The target is a G domain-containing protein from Sclerodermatineae.

Target sequence: MCFSSKTNGTHSKSLEPAQQGQNSNGQNPYIVVVFGRTGVGVSSLVNLIVGSPVAQWHGDTRPCTQQTMAYTAAFAGKQFCVYDIPGYGGGFTDTEITEIIQDIKSKKGIDMLVYCLRKKRDTMMPSVFREIRHVVPQKVPMVGVVTELERQEGSVESWWTKNGETLEKMGITFDEHACVTTLAAEEVTGNERFSEFRLQSQEAVRGILARRCEGAKR

Starting binder: SEAATVAFVKRFIQLPDFDMDAGRRLAARLAAIGTTTSKQLVALIEWLLDDEEAEQREENGEPPLN

Structure prediction before any mutation:
Amino acid sequence: MCFSSKTNGTHSKSLEPAQQGQNSNGQNPYIVVVFGRTGVGVSSLVNLIVGSPVAQWHGDTRPCTQQTMAYTAAFAGKQFCVYDIPGYGGGFTDTEITEIIQDIKSKKGIDMLVYCLRKKRDTMMPSVFREIRHVVPQKVPMVGVVTELERQEGSVESWWTKNGETLEKMGITFDEHACVTTLAAEEVTGNERFSEFRLQSQEAVRGILARRCEGAKR
Amino acid sequence: SEAATVAFVKRFIQLPDFDMDAGRRLAARLAAIGTTTSKQLVALIEWLLDDEEAEQREENGEPPLN
Repeated sequence: MCFSSKTNGTHSKSLEPAQQGQNSNGQNPYIVVVFGRTGVGVSSLVNLIVGSPVAQWHGDTRPCTQQTMAYTAAFAGKQFCVYDIPGYGGGFTDTEITEIIQDIKSKKGIDMLVYCLRKKRDTMMPSVFREIRHVVPQKVPMVGVVTELERQEGSVESWWTKNGETLEKMGITFDEHACVTTLAAEEVTGNERFSEFRLQSQEAVRGILARRCEGAKR
Repeated sequence: SEAATVAFVKRFIQLPDFDMDAGRRLAARLAAIGTTTSKQLVALIEWLLDDEEAEQREENGEPPLN
């Protein structure tokens, strides 16, 4: 309620920027929470999922996201409300991030968790994973998305091939993973390989969301 | 206690000047304990050690190890 709670700005109501205005079809959106370490590209991944640079003010500036924001997206015949939350390891602790996620769960529910990762190993992952799994039911799928792979030598799956088993040994289990780029549309202009990778990346993540949110069982 | 051990390892691996030799000694001690938590902490420390070694080789212009 602190930072983002200052919605007491009188017109503060339509709290959910989740959508441009209203759900005209009446379908309740799937609630997706994207999180990760400060600086790994959580907001860029949210933009990729949504299909526009709605979270771009979170970019490279420090500190990253200072408050939780939610954005609407529609694809595969489904409605999504995608939460971009502050990253841990910068101005927020893993406990504070867990509390934010727990608050979203209490108020809206959560249909999917997306753990945004980079190639650089993050030693806080076991602690963060454990805390989040403690407060969010195990039936809610958690997927791992490795970003910033547009310059990866060899297969974009190389990081996962090298590190996936070790994550499991650390007690970290993802229901699915994707290896992606989150480059913006304007960043790939004139580069066919990056443009194709960006399209494939968006399709992969959106596909996971569409399949796994539905499979979370109602 | 196990909680204290987890907290210590968490603090240790987040140090900006991570000491690889101390990390190896810590992993050895944890491996001797043999609990599920200790094994997970060993895997974490070994993961960090591999990453640190790879970074040092890159900084030195050496080829990556396999």

Every structure and binding effect we discuss is computed, not measured.

## Trial 1: L44S+W47A

According to the prediction, the L44S+W47A variant binds worse than the starting binder, our first parent. Both substitutions shrink large hydrophobic side chains on the binder's third helix. Neither design can be placed reliably on the target, so we have no contacts to explain the drop.

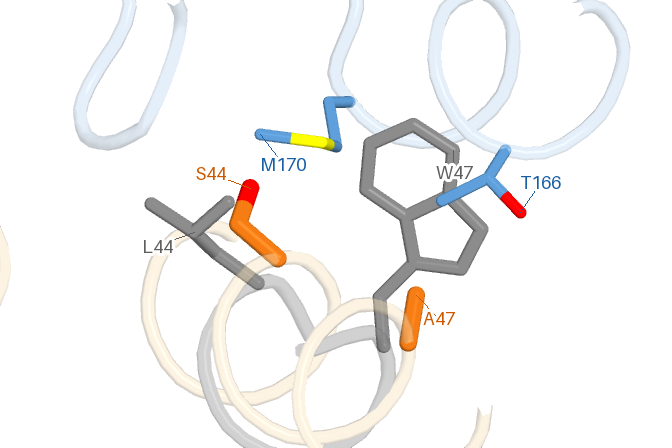
L44S+W47A near target T166 and M170, with the parent laid onto the variant's pose, old side chains in gray, new ones in orange and target residues in blue. In every panel, a dashed line is a polar contact in that particular model; the discussion ignores those that don't recur across predictions.

## Trial 2: K10E+L48K

With K10E+L48K, the modelled interaction benefits greatly. We now have a credible pose, in which E10, on the binder's first helix, forms a salt bridge with target R130. Binder K48, on helix 3, only grazes target T123. The old lysine at position 10 may have repelled the arginine, although we cannot separate the two substitutions. This variant becomes the parent.

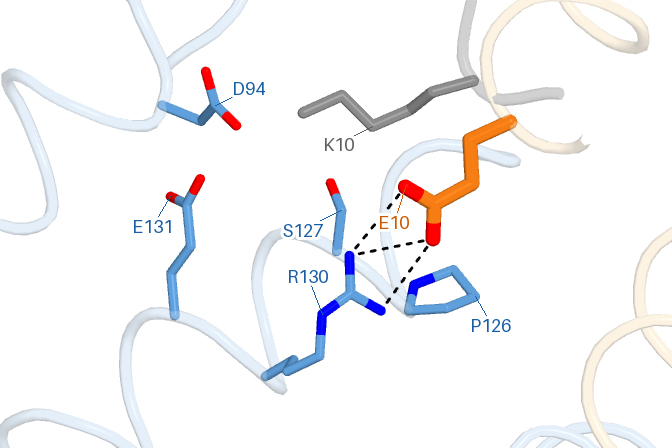
K10E beside target P126, S127 and R130.

## Trial 3: Q40W+W47Y

As for Q40W+W47Y, the binder is expected to bind about as well as before. On helix 3, position 40 stays against target M170 and trades G171 for R130. The parent's W47 lies against target T166, L167 and M170 and hydrogen-bonds to R121 and N163. Tyrosine keeps that packing but hydrogen-bonds to target T123 instead, suggesting that another aromatic ring can serve here.

The pose shifts, and binder E10 exchanges its salt bridge for hydrogen bonds to target S127. We keep the parent.

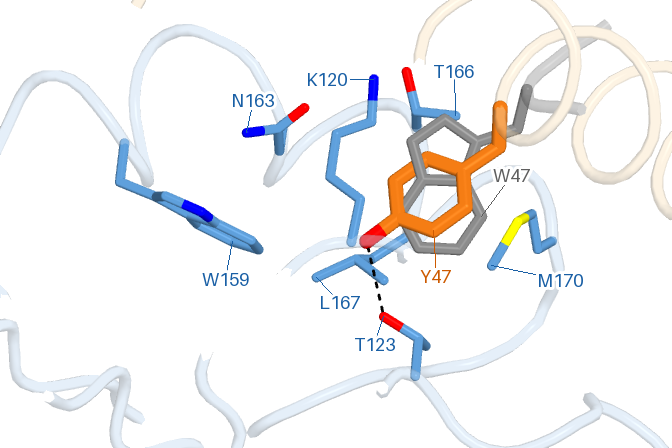
W47Y among target T123, N163, T166, L167 and M170.

## Trial 4: Q14Y

Q14Y sharply weakens predicted affinity. On helix 1, the glutamine hydrogen-bonds to target T123, whereas the tyrosine rests against target R37 and M125. Binder L44 also loses target T123, and binder W47 loses its hydrogen bond to target N163. A bulky ring here may both cost a polar contact and unsettle helix 3.

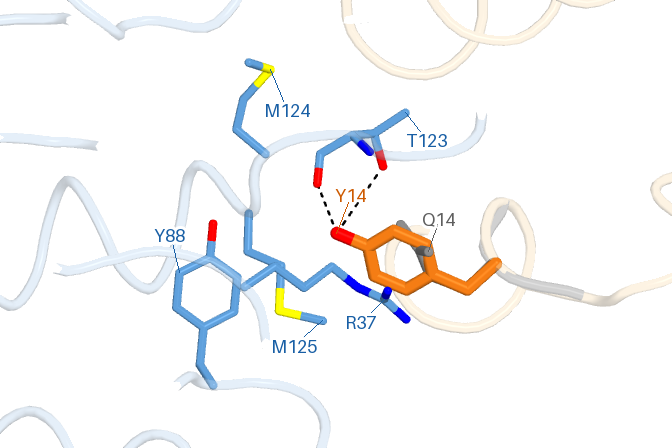
Q14Y near target R37, T123 and M125, with the parent laid onto the variant's pose.

## Trial 5: V6L+E10I

In our screen, V6L+E10I is predicted to weaken binding greatly. On helix 1, leucine packs against target R130, which valine only brushes, and binder Q40 gains a hydrogen bond to that arginine. But isoleucine at position 10 gives up the salt bridge to lie against target M124 and S127. Losing the charge is a plausible cause, though the leucine may contribute.

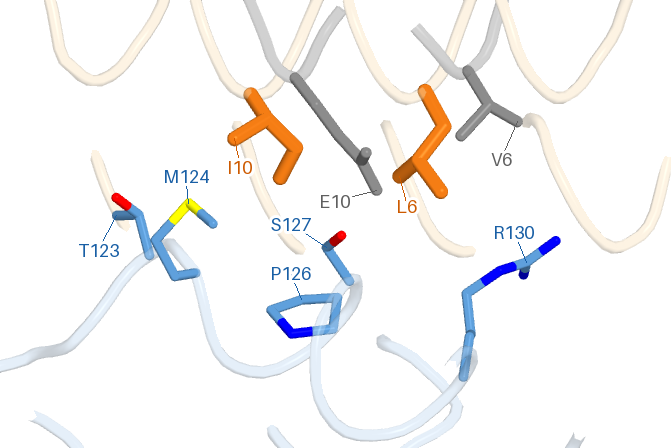
V6L+E10I facing target M124, S127 and R130.

## Trial 6: I13N+W47E

If the binder takes on I13N+W47E, we expect its complex to form far less readily. In the parent, I13 on helix 1 leans on target T123, and W47 covers the patch around target L167 and M170. The variant has no dependable pose, perhaps because a polar amide and a charged carboxylate are poor replacements for that nonpolar packing.

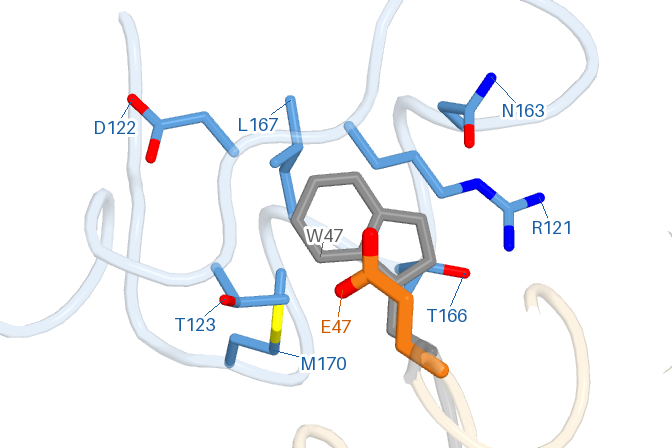
W47E laid onto the parent's pose, near target R121, L167 and M170.

## Trial 7: K39I+W47T

The prediction has K39I+W47T binding far worse than the parent. Binder K39, on helix 3, hardly reaches target K169, while binder W47 is extensively engaged. The variant cannot be placed with confidence. We suspect that threonine is too small to replace the ring, but this pair does not isolate it.

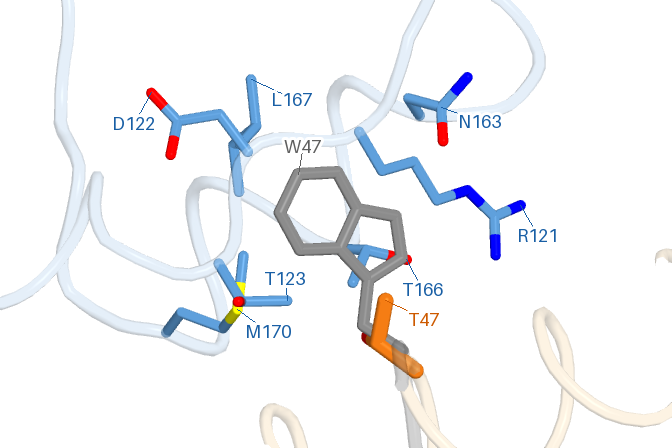
W47T laid onto the parent's pose, near target N163, T166 and M170.

## Trial 8: D50M

The computed interaction benefits greatly from D50M. On helix 3, the aspartate scarcely meets target R121, while methionine packs against it and makes a backbone hydrogen bond to it. Arginine has a hydrocarbon stem as well as a charged tip, which may explain why a flexible, nonpolar neighbour suits it.

Binder W47 adjusts too, trading its hydrogen bonds to target R121 and N163 for one to the backbone of D122, and adding packing against T123 and W159. We carry D50M forward.

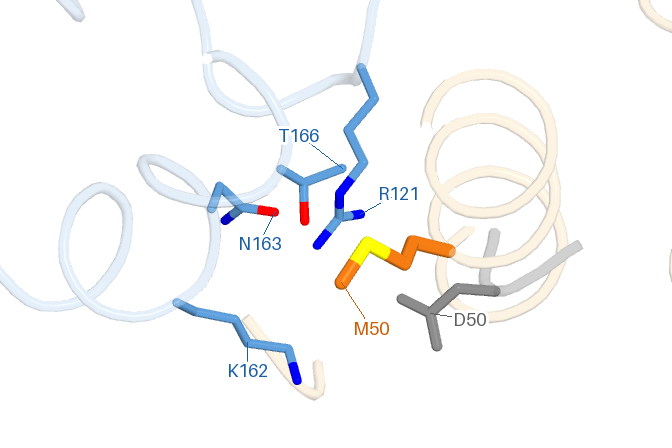
D50M beside target R121, K162, N163 and T166.

## Trial 9: I13F+E55W

With I13F+E55W, the binder ends up binding far worse in the model. The parent's I13 contacts target T123, and its E55, on helix 3, just reaches target K120. Neither new ring finds a lasting partner. Despite some new contacts elsewhere, binder E10 loses its salt bridge and binder L44 loses target T123, so the added bulk may disturb the fit.

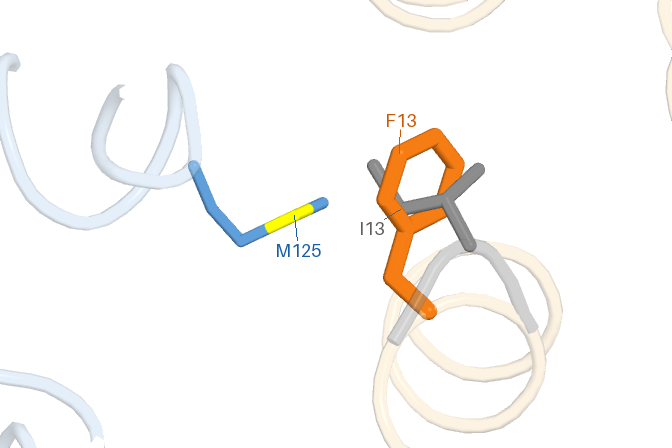
I13F near target M125, with the parent laid onto the variant's pose.

## Trial 10: A43I

A43I greatly lowers computed affinity. At this helix 3 position, alanine and isoleucine both sit against target K169 and M170. Yet binder Q40 loses target G171, and binder W47 loses its hold on target D122 and T123. The larger, branched side chain probably pushes its neighbours out of place.

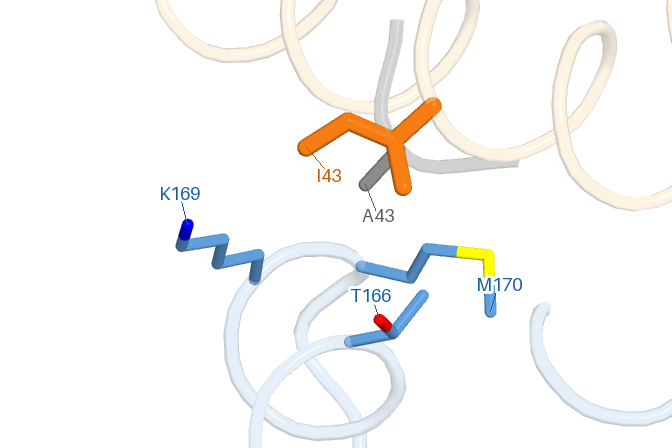
A43I with target T166, K169 and M170.

## Trial 11: A54T+E55Q

Our screen predicts that A54T+E55Q leaves binding essentially unchanged. On helix 3, threonine hydrogen-bonds to target R121, which alanine only skims, while position 55 stays at the fringe of target K120. An extra hydrogen bond need not pay off, perhaps because water competes for it. The parent stays.

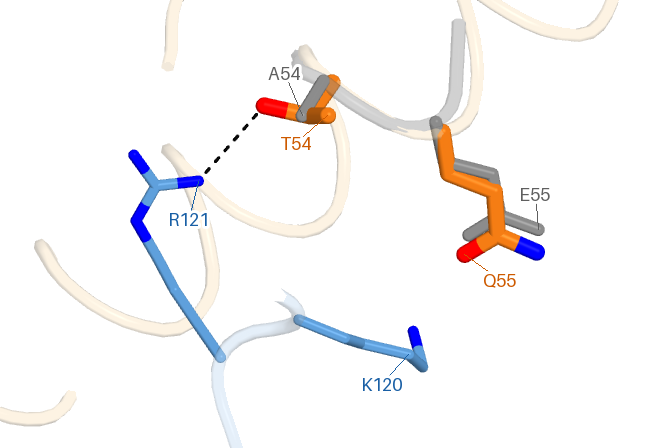
A54T+E55Q beside target K120 and R121.

## Trial 12: D51Q

If we make D51Q, the complex is predicted to form about as readily. This helix 3 residue loses its salt bridge with target K120, but still packs against target R121 and hydrogen-bonds to its backbone. Binder L44 loses target T123, and binder M50 loses its backbone hydrogen bond. The charge at position 51 appears dispensable here, though we stay with the parent.

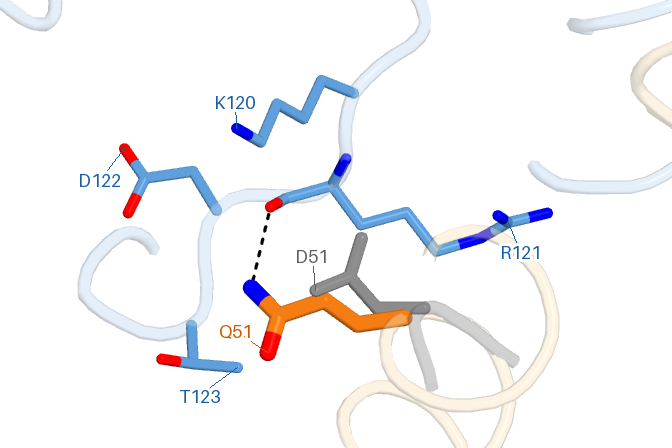
D51Q alongside target K120, R121, D122 and T123.

## Trial 13: A54N+L65F

According to the prediction, A54N+L65F binds better than the parent. Position 54 still only brushes target R121. In the binder's terminal loop, phenylalanine keeps leucine's glancing contact with target K162 and adds one with R121. Binder E55 gains a salt bridge with target K120, while binder M50 and D51 lose hydrogen bonds to target R121. These mixed changes do not clearly explain the gain. Both substitutions join the parent.

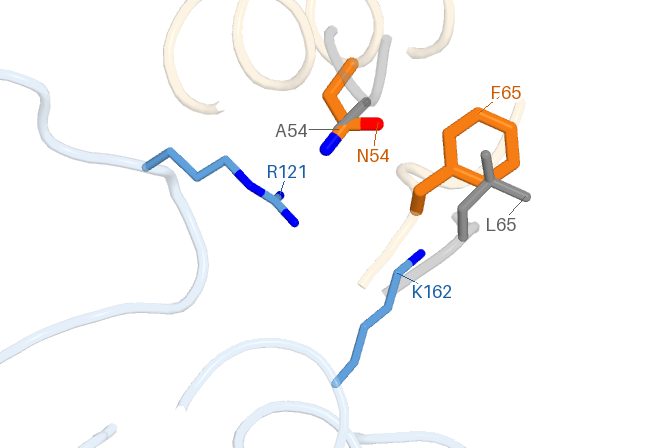
A54N+L65F near target R121 and K162.

## Trial 14: N54D+N66Q

The modelled interaction suffers with N54D+N66Q. Aspartate turns a marginal contact into salt bridges with target R121 and K162, and binder M50 and D51 regain their hydrogen bonds. But look at the binder's tail. There, N66 hydrogen-bonds to target R121 and Q152 and rests against W159, whereas the longer glutamine merely grazes Q152, E153 and S158. Loosening the tail may outweigh the new charge pairs.

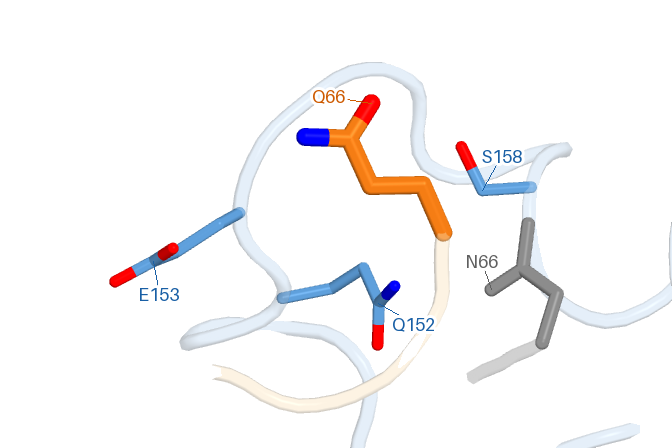
N66Q near target Q152, E153 and S158, with the parent laid onto the variant's pose.

## Trial 15: W47Q

As for W47Q, the binder ends up with far weaker predicted binding. The tryptophan spans the target from R121, D122 and T123 in a loop to the helical W159, L167 and M170. With glutamine, no reliable pose emerges. This substitution isolates position 47, and suggests that hydrogen-bonding ability cannot replace a broad aromatic face.

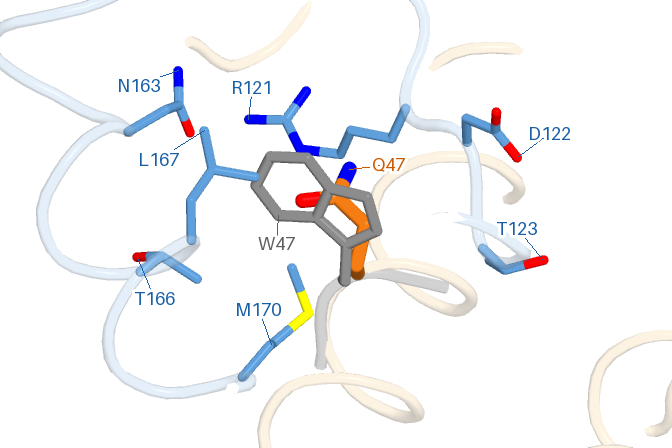
W47Q laid onto the parent's pose, near target D122, T123, L167 and M170.

## Trial 16: Q40W+W47I

Q40W+W47I severely weakens predicted affinity. Both parent residues contact target M170, and the variant has no trustworthy pose. Recall that Q40W is tolerated alongside W47Y in an earlier parent. That points to the isoleucine, and suggests that hydrophobicity alone is not enough at position 47.

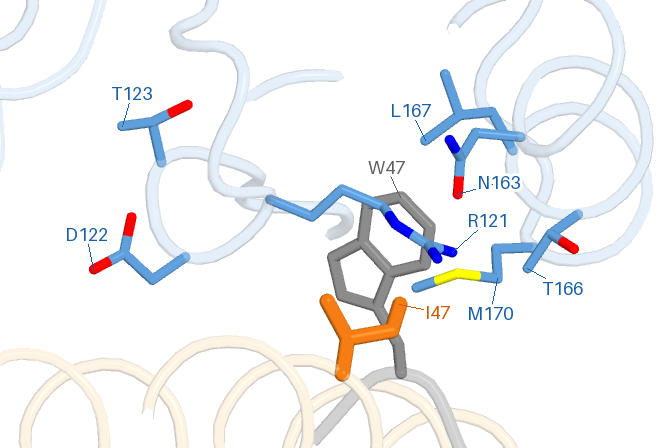
W47I with target R121, T123, L167 and M170.

## What the target wants

The best design comes from trial 13. It carries K10E+L48K+D50M+A54N+L65F and is predicted to bind far better than the start.

Its sequence: SEAATVAFVERFIQLPDFDMDAGRRLAARLAAIGTTTSKQLVALIEWKLMDEENEQREENGEPPFN

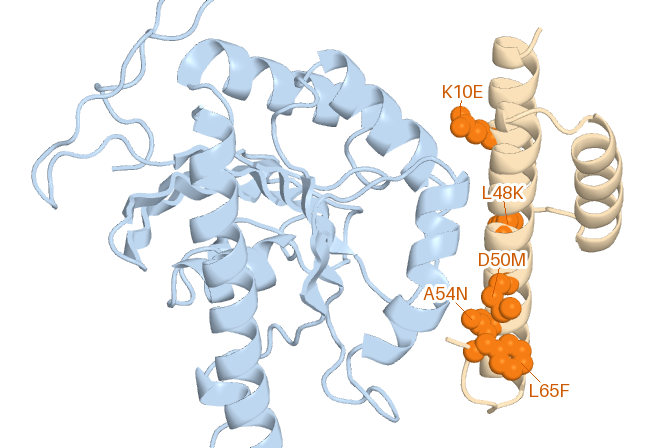
The whole final complex, with the target in pale blue, the binder in pale orange and side chains that differ from the start as orange spheres.

Above all, the predictions favor an aromatic residue at binder position 47, between the target's R121 loop and its L167 and M170 patch. Tryptophan serves, tyrosine appears tolerated, and every variant with a nonaromatic replacement fares worse. Nearby, they favor a small alanine at 43 and methionine at 50 against target R121, with binder L44 adding nonpolar packing.

On helix 1, the favored design offers glutamate at 10 to target R130, keeps isoleucine at 13 against target T123, and retains glutamine at 14. In the tail, asparagine at 66 reaches target R121, Q152 and W159. The evidence for positions 10, 13, 44 and 66 comes from paired substitutions, as does that for binder K48, N54 and F65.

The predictions argue against extra bulk at 43, 14 and possibly 13, and against trading a well-fitted contact for additional salt bridges at the edge of the interface.